Target: CdiI immunity protein domain-containing protein, from Arthrobacter.
Target sequence: MQFETAYTAMTTSFLTLREVHLHYLNSGGSFDELEVDAYLHGLAPLPREERNCLAQALNELLDDLLAAGLPACAARATYSGSFPADGDQGVGRVDATVAGGTVLG
Starting nanobody, numbered sequentially along the chain: QVQLQESGGGLVQAGGSLRLSCAASGTSFIFNSMGWYRQAPGKERELVAGIRDDGGTIYADSVKSRFTISRDNAKNTVYLQMNSLKPEDTAVYYCAAFDYDEPEGPYWGQGTQVTVSS

Predicted complex (target, then binder):
């Protein structure tokens, strides 16, 4: 399940909920820490775009950890549905502008 | 067609208790998660408590130790026991239910008013 991949990425990388939630908000997320926490534990849903925003935020934090030489989860948080087709989706930093600026309609 | 029906709301004095119920009808399957949300006038809806089909729970900090969520999977029903009620608990309480496999998102009840007088 998508929420399980995000939870594993966070916990295996020793990221705190507070750090993840802060970056999620900075990336355009709109749900509070409790609702994000509930989602990560399968206790409440998030809309697809919010789930994907959270996954993107986590994967950026994983990239930052790896760049700093710190332990990070080998597996990525996963996405649901189709992002616009693009050759550069699954690795490295996902630009928030690409997520919002590559709207194919 | 799935419907969620809340009951148990009403007017209560501060320090009192209420028990909310929410029964799901129109389906025989058991939801992965059920929960209670609330919305006070002029405020955004907020999560109050959630419960998984395996019994895992989460609570908003503002209600911890005072509220208890529970579910009866055989009846497809979720409950919220609310003790030591405060005026700030005044809101419309909504039941929600979802399944991880269901892409159409959560089902919502119509809401039940809880009013706590000082």
């Amino acid at each position: 399940m998508q929420f399980e991949t995000a939870y594993t990425a966070m916990t295996t990388s020793f990221l705190t909920l507070r750090e993840v939630h802060l970056h999620y908000l900075n990336s355009g997320g709109s749900f509070d820490e409790l609702e994000v926490d509930a989602y990560l534990h399968g206790l409440a849903p998030l809309p697809r775009e919010e789930r994907n925003c959270l996954a993107q935020a986590l994967n950026e934090l994983l990239d930052d950890l790896l760049a700093a030489g710190l332990p990070a989860c080998a597996a990525r948080a996963t996405y649901s549905g189709s992002f616009p087709a693009d050759g550069d989706q699954g690795v490295g930093r996902v630009d928030a502008t690409v997520a919002g600026g590559t709207v194919l309609g | 067609q799935v419907q969620l029906q809340e009951s148990g709301g009403g007017l209560v004095q501060a320090g009192g208790s209420l028990r909310l119920s929410c029964a799901a009808s129109g389906t025989s399957f058991i939801f992965n998660s059920m929960g209670w949300y609330r919305q006070a006038p002029g405020k955004e809806r907020e999560l109050v408590a959630g419960i998984r089909d395996d019994g895992g729970t989460i609570y908003a900090d503002s209600v911890k130790s005072r509220f208890t969520i529970s579910r009866d999977n055989a009846k497809n029903t979720v409950y919220l026991q609310m003790n030591s009620l405060k005026p700030e608990d005044t809101a419309v309480y909504y039941c929600a239910a979802f399944d991880y496999d269901e892409p159409e998102g959560p089902y919502w009840g119509q809401g039940t008013q809880v009013t706590v007088s000082s």
The structures and binding outcomes discussed here are all computed rather than measured, so experiments might show something different.

User: Which direction does predicted binding move with S to H at position 33, in CDR1?

Advisor: Downward, and by a large margin in the prediction. In the starting design, the side chain of S33 hydrogen-bonds to the backbone of the target's L43 and also rests against that leucine. With H33 the model no longer settles on a reliable placement, so there are no new contacts to read. Histidine is much bulkier than serine, and a likely reason is that it doesn't fit where the small hydroxyl side chain did. S33 stays.

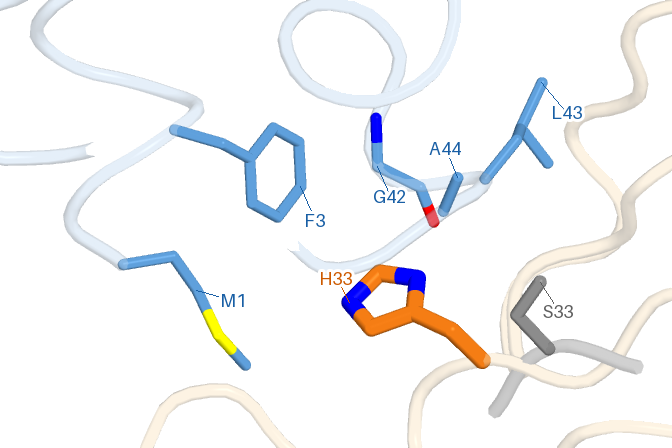
S to H at position 33, with the old side chain in gray, the new one in orange and target residues including M1, G42 and L43 in blue. Dashes in these pictures mark polar contacts in a single prediction; the description keeps to bonds found in a majority of the models.

User: Should F to V at position 98, in CDR3, be considered a gain-of-binding variant?

Advisor: No, it is predicted to lose binding, and heavily. F98 lies against L43, A44 and P45 of the target, a greasy stretch that suits a large aromatic ring. V98 is also hydrophobic but much smaller, and the model finds no dependable pose for it. Since this is the only change, the loss belongs to position 98. The inference is that hydrophobicity alone isn't enough here and the size of the ring matters. F98 is kept.

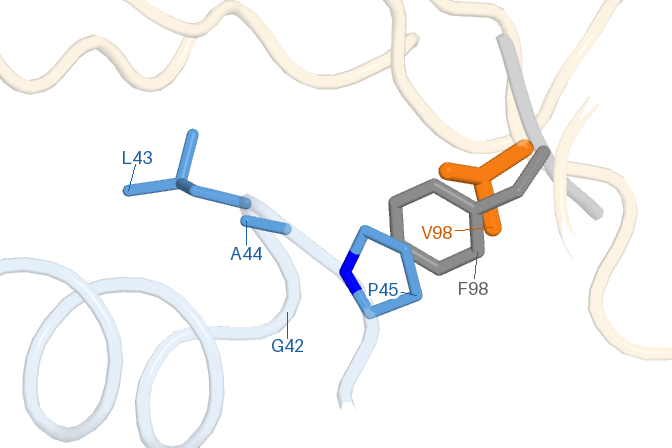
F to V at position 98, laid onto the earlier design's pose, near target residues G42, L43, A44 and P45.

User: Label the double variant, R to K at position 52 in CDR2 plus F to G at position 98, as gain, loss or neutral with respect to predicted binding.

Advisor: Loss, and a large one by the model's estimate. R52 uses its side chain to hydrogen-bond to the backbone of the target's H41, and it also covers G42 and L43. F98 makes the contacts with L43, A44 and P45 already described. Neither replacement can be placed with confidence. K52 keeps the positive charge, while G98 has no side chain to offer that hydrophobic stretch, but the pair was changed together, so the damage can't be divided between them. Both original residues remain.

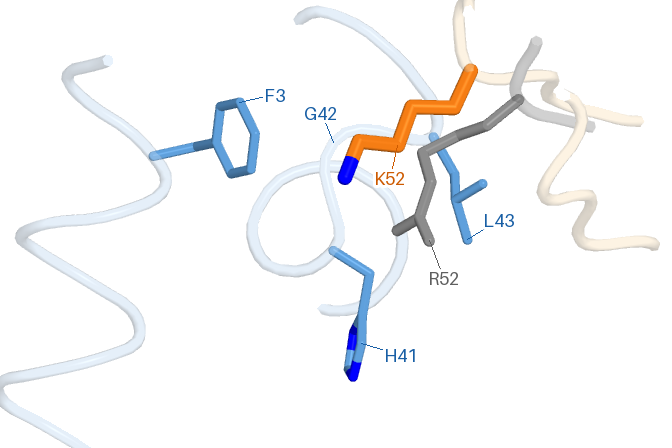
R to K at position 52, near target residues F3, H41, G42 and L43.

User: Which direction does predicted binding move with R to P at position 52, this time alone?

Advisor: Downward, a plain predicted loss. P52 only grazes G42 and L43, and the hydrogen bond to the backbone of H41 is gone. Proline's side chain can't form such a bond, which probably contributes. The nanobody also adopts a different pose on the target, so the effect may reach beyond this one residue. The best design so far still has R52.

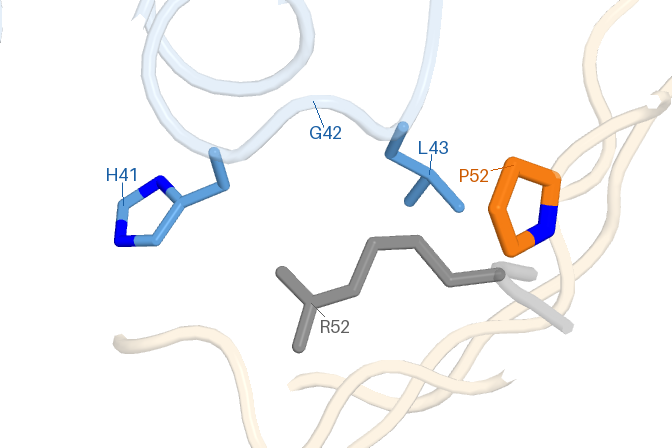
R to P at position 52, near target residues H41, G42 and L43.

User: Should the triple variant with G to E at position 56, I to V at position 58 and D to E at position 101 be considered a gain-of-binding variant?

Advisor: No, the prediction is a large loss of binding. Of the three, I58 in CDR2 has the most to lose: it nestles among L34, D37, A38 and L43 of the target. G56, also in CDR2, makes only slight contact with L43, and D101 in CDR3 makes only slight contact with M1. The variant has no trustworthy pose, so the contacts can't show which substitution is responsible. V58 is a little smaller than isoleucine, but blaming it would be a guess. All three revert.

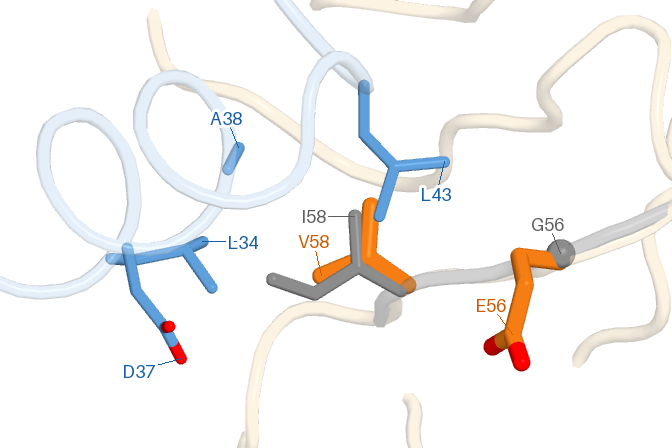
I to V at position 58 and G to E at position 56, laid onto the earlier design's pose, near target residues L34, D37, A38 and L43.

User: Label F to Y at position 98 with D to P at position 101 as gain, loss or neutral for predicted binding.

Advisor: Loss, again a large one in the model. The contacts alone would suggest otherwise. Y98 still covers L43, A44 and P45 and adds side-chain hydrogen bonds to the backbones of G42 and A44, while P101 now rests on M1. Yet the whole pose shifts, and the local gains don't rescue the predicted binding. The contacts don't explain why, and the two substitutions can't be separated here. F98 and D101 stay in the best design so far.

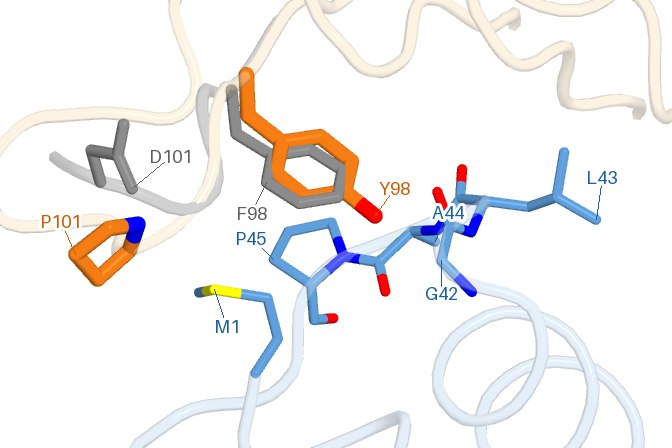
F to Y at position 98 and D to P at position 101, near target residues M1, G42, L43, A44 and P45.

User: Which direction does predicted binding move with G to I at position 56 and P to T at position 106, at the far end of CDR3?

Advisor: Upward, a plain predicted improvement. Directly, little changes: I56 touches L43 as lightly as G56 did, and T106 still sits against P45 as P106 did. The new contacts appear nearby in CDR3, where P103 now rests on the target's R51 and E104 forms a salt bridge with it. That pairing of opposite charges may account for the gain, though neither substitution can claim it alone. Both are carried forward.

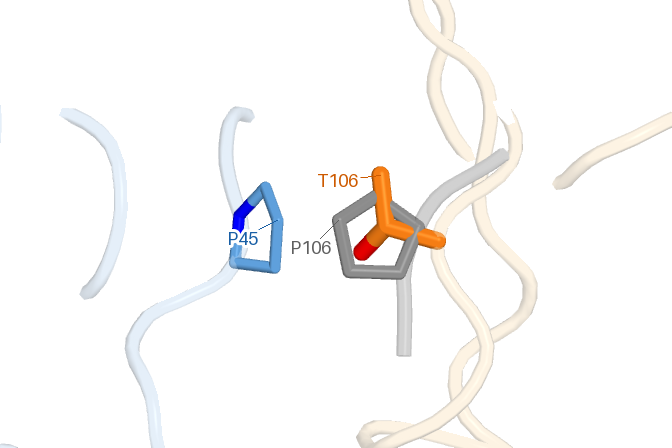
P to T at position 106, next to target residue P45.

User: Should Y to W at position 100, in CDR3, be considered a gain-of-binding variant?

Advisor: Yes, it is predicted to gain binding, by a clear step. Y100 covers M1, F3 and G42 of the target and its side chain hydrogen-bonds to the backbone of G42. W100 does all of the same things, so the list of contacts doesn't explain the improvement. One plausible reason is that tryptophan's larger aromatic surface fills this hydrophobic spot more fully. It is the only substitution, so the gain is its own, and W100 joins the best design so far.

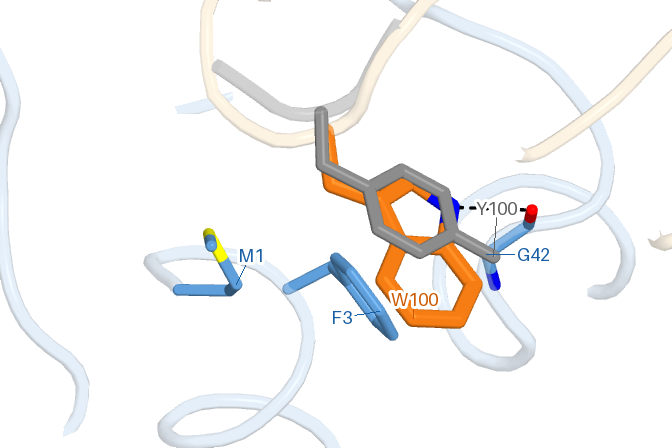
Y to W at position 100, near target residues M1, F3 and G42.

User: Label S to Y at position 33 with F to M at position 98 as gain, loss or neutral for predicted binding.

Advisor: Loss, and a severe one by prediction. S33 still holds the backbone of L43, and F98 still covers L43, A44 and P45. With Y33 and M98 the model can't place the binder reliably. Y33 is far larger than serine, as H33 was, and M98 is hydrophobic but lacks a ring, as V98 did. Either could be at fault, and this pair doesn't say which. S33 and F98 are retained.

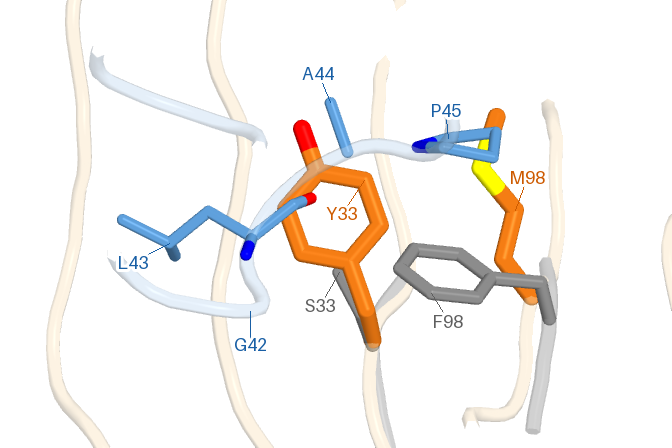
F to M at position 98 and S to Y at position 33, laid onto the earlier design's pose, near target residues G42, L43, A44 and P45.

User: Which direction does predicted binding move with I to Q at position 58, W to T at position 100 and P to D at position 103?

Advisor: Downward, with a large predicted drop. Q58 keeps A38 and L43 but gives up L34 and D37. T100 merely brushes M1, losing F3, G42 and the hydrogen bond. D103 has slight contact with R48 in place of P103's contact with R51. The pose shifts too: S33 now bonds to the backbone of G42 instead of L43, and E104 loses its salt bridge with R51. Smaller or more polar side chains at 58 and 100 probably suit these hydrophobic contacts poorly, but the three effects are entangled. None is kept.

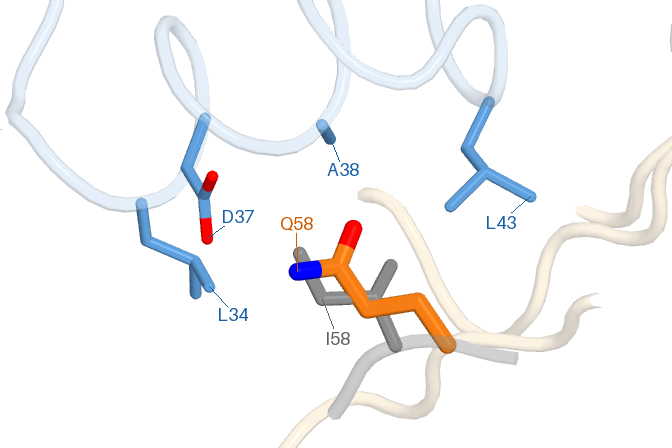
I to Q at position 58, near target residues L34, D37, A38 and L43.

User: Should F to Y at position 98, E to D at position 104 and G to I at position 105, all in CDR3, be considered a gain-of-binding variant?

Advisor: Yes, the model predicts a clear gain. Y98 keeps A44 and P45 but lets go of L43. D104 forms salt bridges with both R48 and R51, where E104 reached only R51, and the backbone of P103 now hydrogen-bonds to R51. I105, like G105, has no lasting contact with the target. The extra charge pairing is a reasonable explanation, though the three substitutions aren't tested apart. The result also shows that Y98 can belong to a good design, despite its earlier failure alongside P101. All three move into the best design so far.

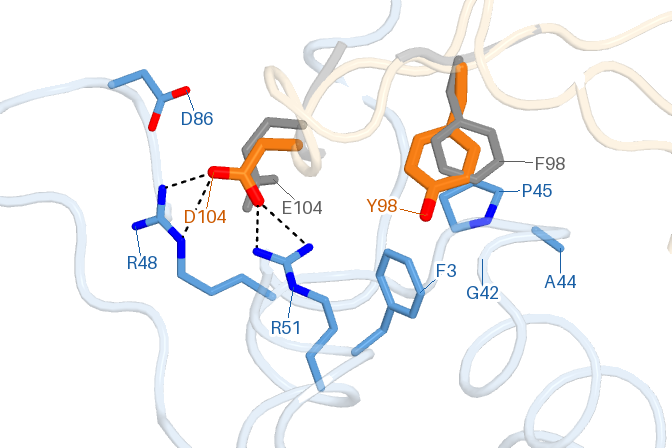
F to Y at position 98 and E to D at position 104, with the old binder laid onto the new pose, near target residues A44, P45, R48 and R51.

User: Label G to P at position 50, in CDR2, with Y to F at position 107, in CDR3, as gain, loss or neutral for predicted binding.

Advisor: Neutral: predicted binding stays about the same. P50 sits more firmly against L43 than G50, which scarcely met it. Neither Y107 nor F107 has a steady contact with the target. The added contact at 50 evidently brings no net predicted benefit in this pair. The best design so far keeps G50 and Y107.

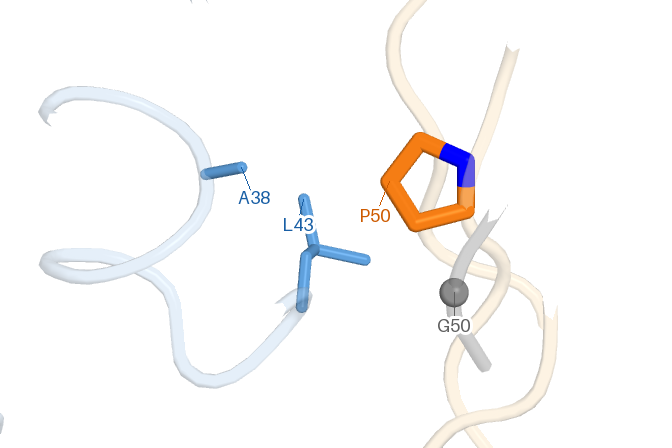
G to P at position 50, near target residues A38 and L43.

User: Which direction does predicted binding move with I to R at position 58?

Advisor: Downward, a plain loss in the prediction, even though R58 makes attractive new contacts. It forms a salt bridge with D37, hydrogen-bonds to H41 and lies against H41 and L43. What it gives up is the hydrophobic contact of I58 with L34 and A38. The likely lesson is that the new polar contacts don't repay that loss. This is a single substitution, so the effect is its own, and I58 stays.

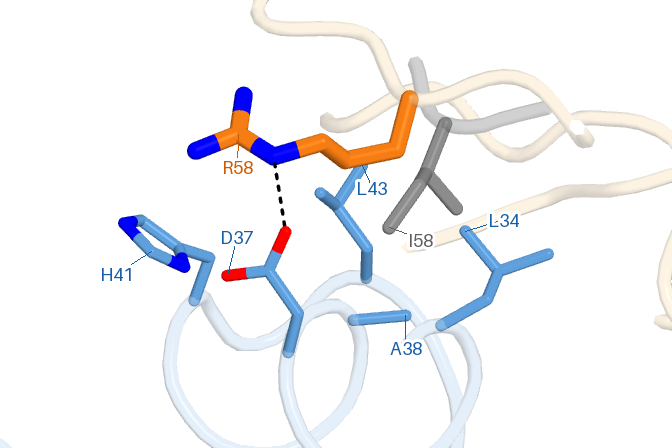
I to R at position 58, near target residues L34, D37, A38, H41 and L43.

User: Should W to G at position 100 with D to E at position 101 be considered a gain-of-binding variant?

Advisor: No, it is predicted to lose binding by a wide margin. G100 hardly meets M1 and drops F3, G42 and the hydrogen bond to G42's backbone. E101 does rest on M1, where D101 made only slight contact, but that is small compensation. Losing the whole aromatic side chain is the probable main cause, although the pair isn't separated. W100 and D101 remain.

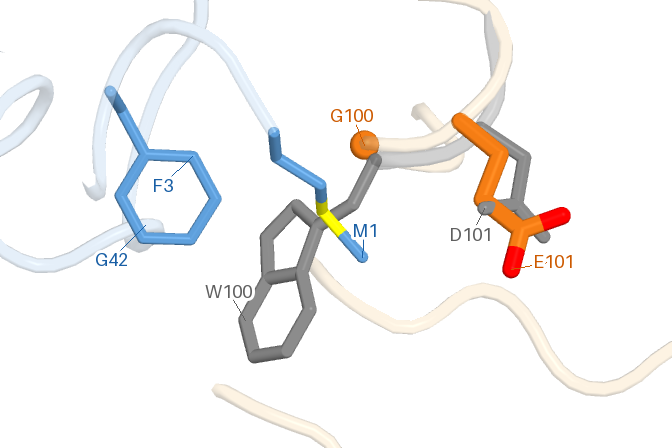
W to G at position 100 and D to E at position 101, near target residues M1, F3 and G42.

User: Label R to F at position 52 with D to N at position 104 as gain, loss or neutral for predicted binding.

Advisor: Loss, a large one as modelled. R52 is still bonded to the backbone of H41, and D104 has its salt bridges to R48 and R51. F52 can't make the side-chain hydrogen bond, and N104 has no negative charge to pair with the arginines. Both changes remove something useful, but no reliable pose emerges, so their shares stay unknown. R52 and D104 are kept.

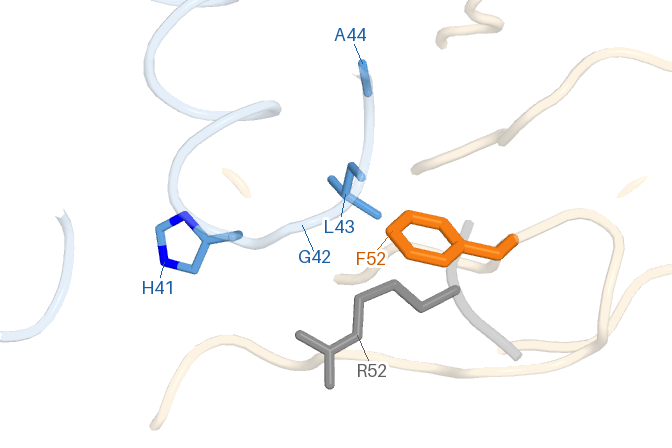
R to F at position 52, near target residues H41, G42, L43 and A44.

User: Which direction does predicted binding move with R to G at position 52, Y to K at position 98 and D to F at position 101?

Advisor: Downward, and far down by the model's reckoning. G52 has no side chain to reach H41's backbone or cover G42 and L43. K98 puts a flexible charged chain where the ring of Y98 met A44 and P45. F101 replaces a residue that only skimmed M1. Without a dependable pose, the loss can't be pinned to any one of them. The best design so far is unchanged.

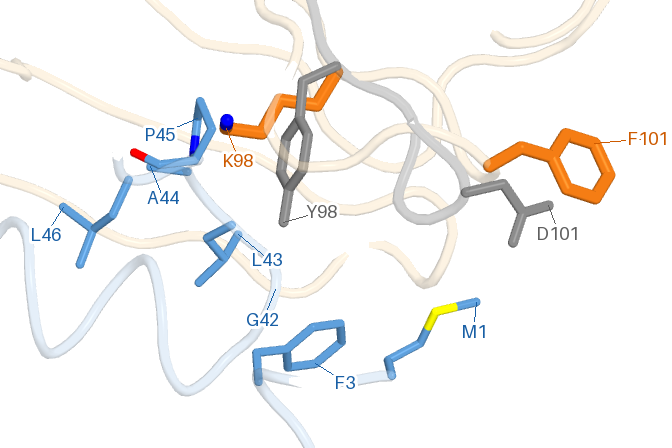
Y to K at position 98 and D to F at position 101, laid onto the earlier design's pose, near target residues M1, F3, A44 and P45.

User: Should W to Y at position 100, P to Y at position 103 and Y to F at position 107 be considered a gain-of-binding variant?

Advisor: No, predicted binding falls sharply. Y100 still covers M1, F3 and G42 but lacks the hydrogen bond to G42's backbone. Y103 still rests on R51 but loses the backbone hydrogen bond that P103 made to it. F107 has no steady target contact, as before. The two lost bonds fit the direction of the change, though they hardly seem enough for its size. W100, P103 and Y107 all stay.

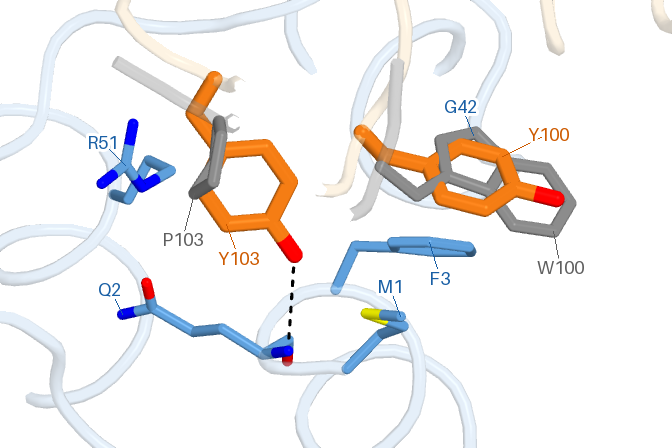
W to Y at position 100 and P to Y at position 103, near target residues M1, F3, G42 and R51.

User: Label S to P at position 33, Y to P at position 98 and I to R at position 105 as gain, loss or neutral for predicted binding.

Advisor: Loss, once more a large one in the prediction. P33 has no hydroxyl to bond with L43's backbone, and P98 has no aromatic ring for A44 and P45. I105 had no steady target contact to lose. The model offers no reliable pose, so the blame can't be shared out. All three substitutions are dropped.

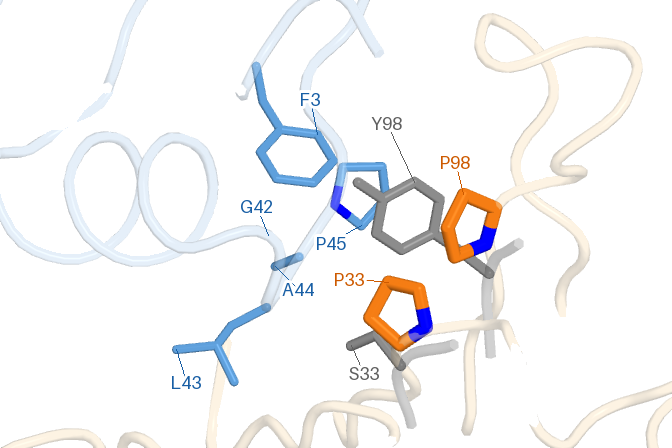
S to P at position 33 and Y to P at position 98, near target residues G42, L43, A44 and P45.

User: Which design is best overall, then?

Advisor: It is the one that combines I56, Y98, W100, D104, I105 and T106, predicted to bind far better than the starting nanobody, with a confidently modelled interface.
Final design: QVQLQESGGGLVQAGGSLRLSCAASGTSFIFNSMGWYRQAPGKERELVAGIRDDGITIYADSVKSRFTISRDNAKNTVYLQMNSLKPEDTAVYYCAAYDWDEPDITYWGQGTQVTVSS

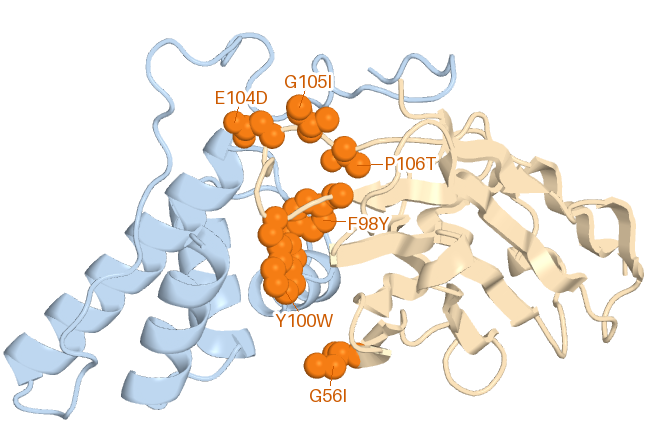
The whole final complex, with the target in pale blue, the binder in pale orange and the side chains that differ from the start as orange spheres.

User: What does this target want from a binder?

Advisor: The predictions favor a mostly hydrophobic interface, held by a few well-placed hydrogen bonds and an acidic residue at one edge.

At 33, keep serine: it is small and bonds to L43's backbone, and H, Y and P all come with large predicted losses, though only H was tried alone. At 52, keep arginine for H41's backbone. P alone is worse, and K, G and F fail in combinations. At 58, keep isoleucine against L34, A38 and L43, since even a salt bridge to D37 doesn't make up for replacing it with arginine.

At 98, favor an aromatic ring beside A44 and P45. F and Y both appear in good designs, while V alone fails badly. At 100, favor tryptophan over M1, F3 and G42; its advantage over tyrosine is the clearest single gain. At 104, an acid facing R48 and R51 looks useful, with aspartate reaching both, but that evidence comes only from combined substitutions. P103 supports the same edge through R51, and L47, never varied, covers L34 and E35.

Avoid bulk at 33, loss of the ring at 98 or 100, and trading I58 for a polar or charged side chain. Be wary, too, of judging by contacts alone: some variants gain them and are still predicted to bind worse.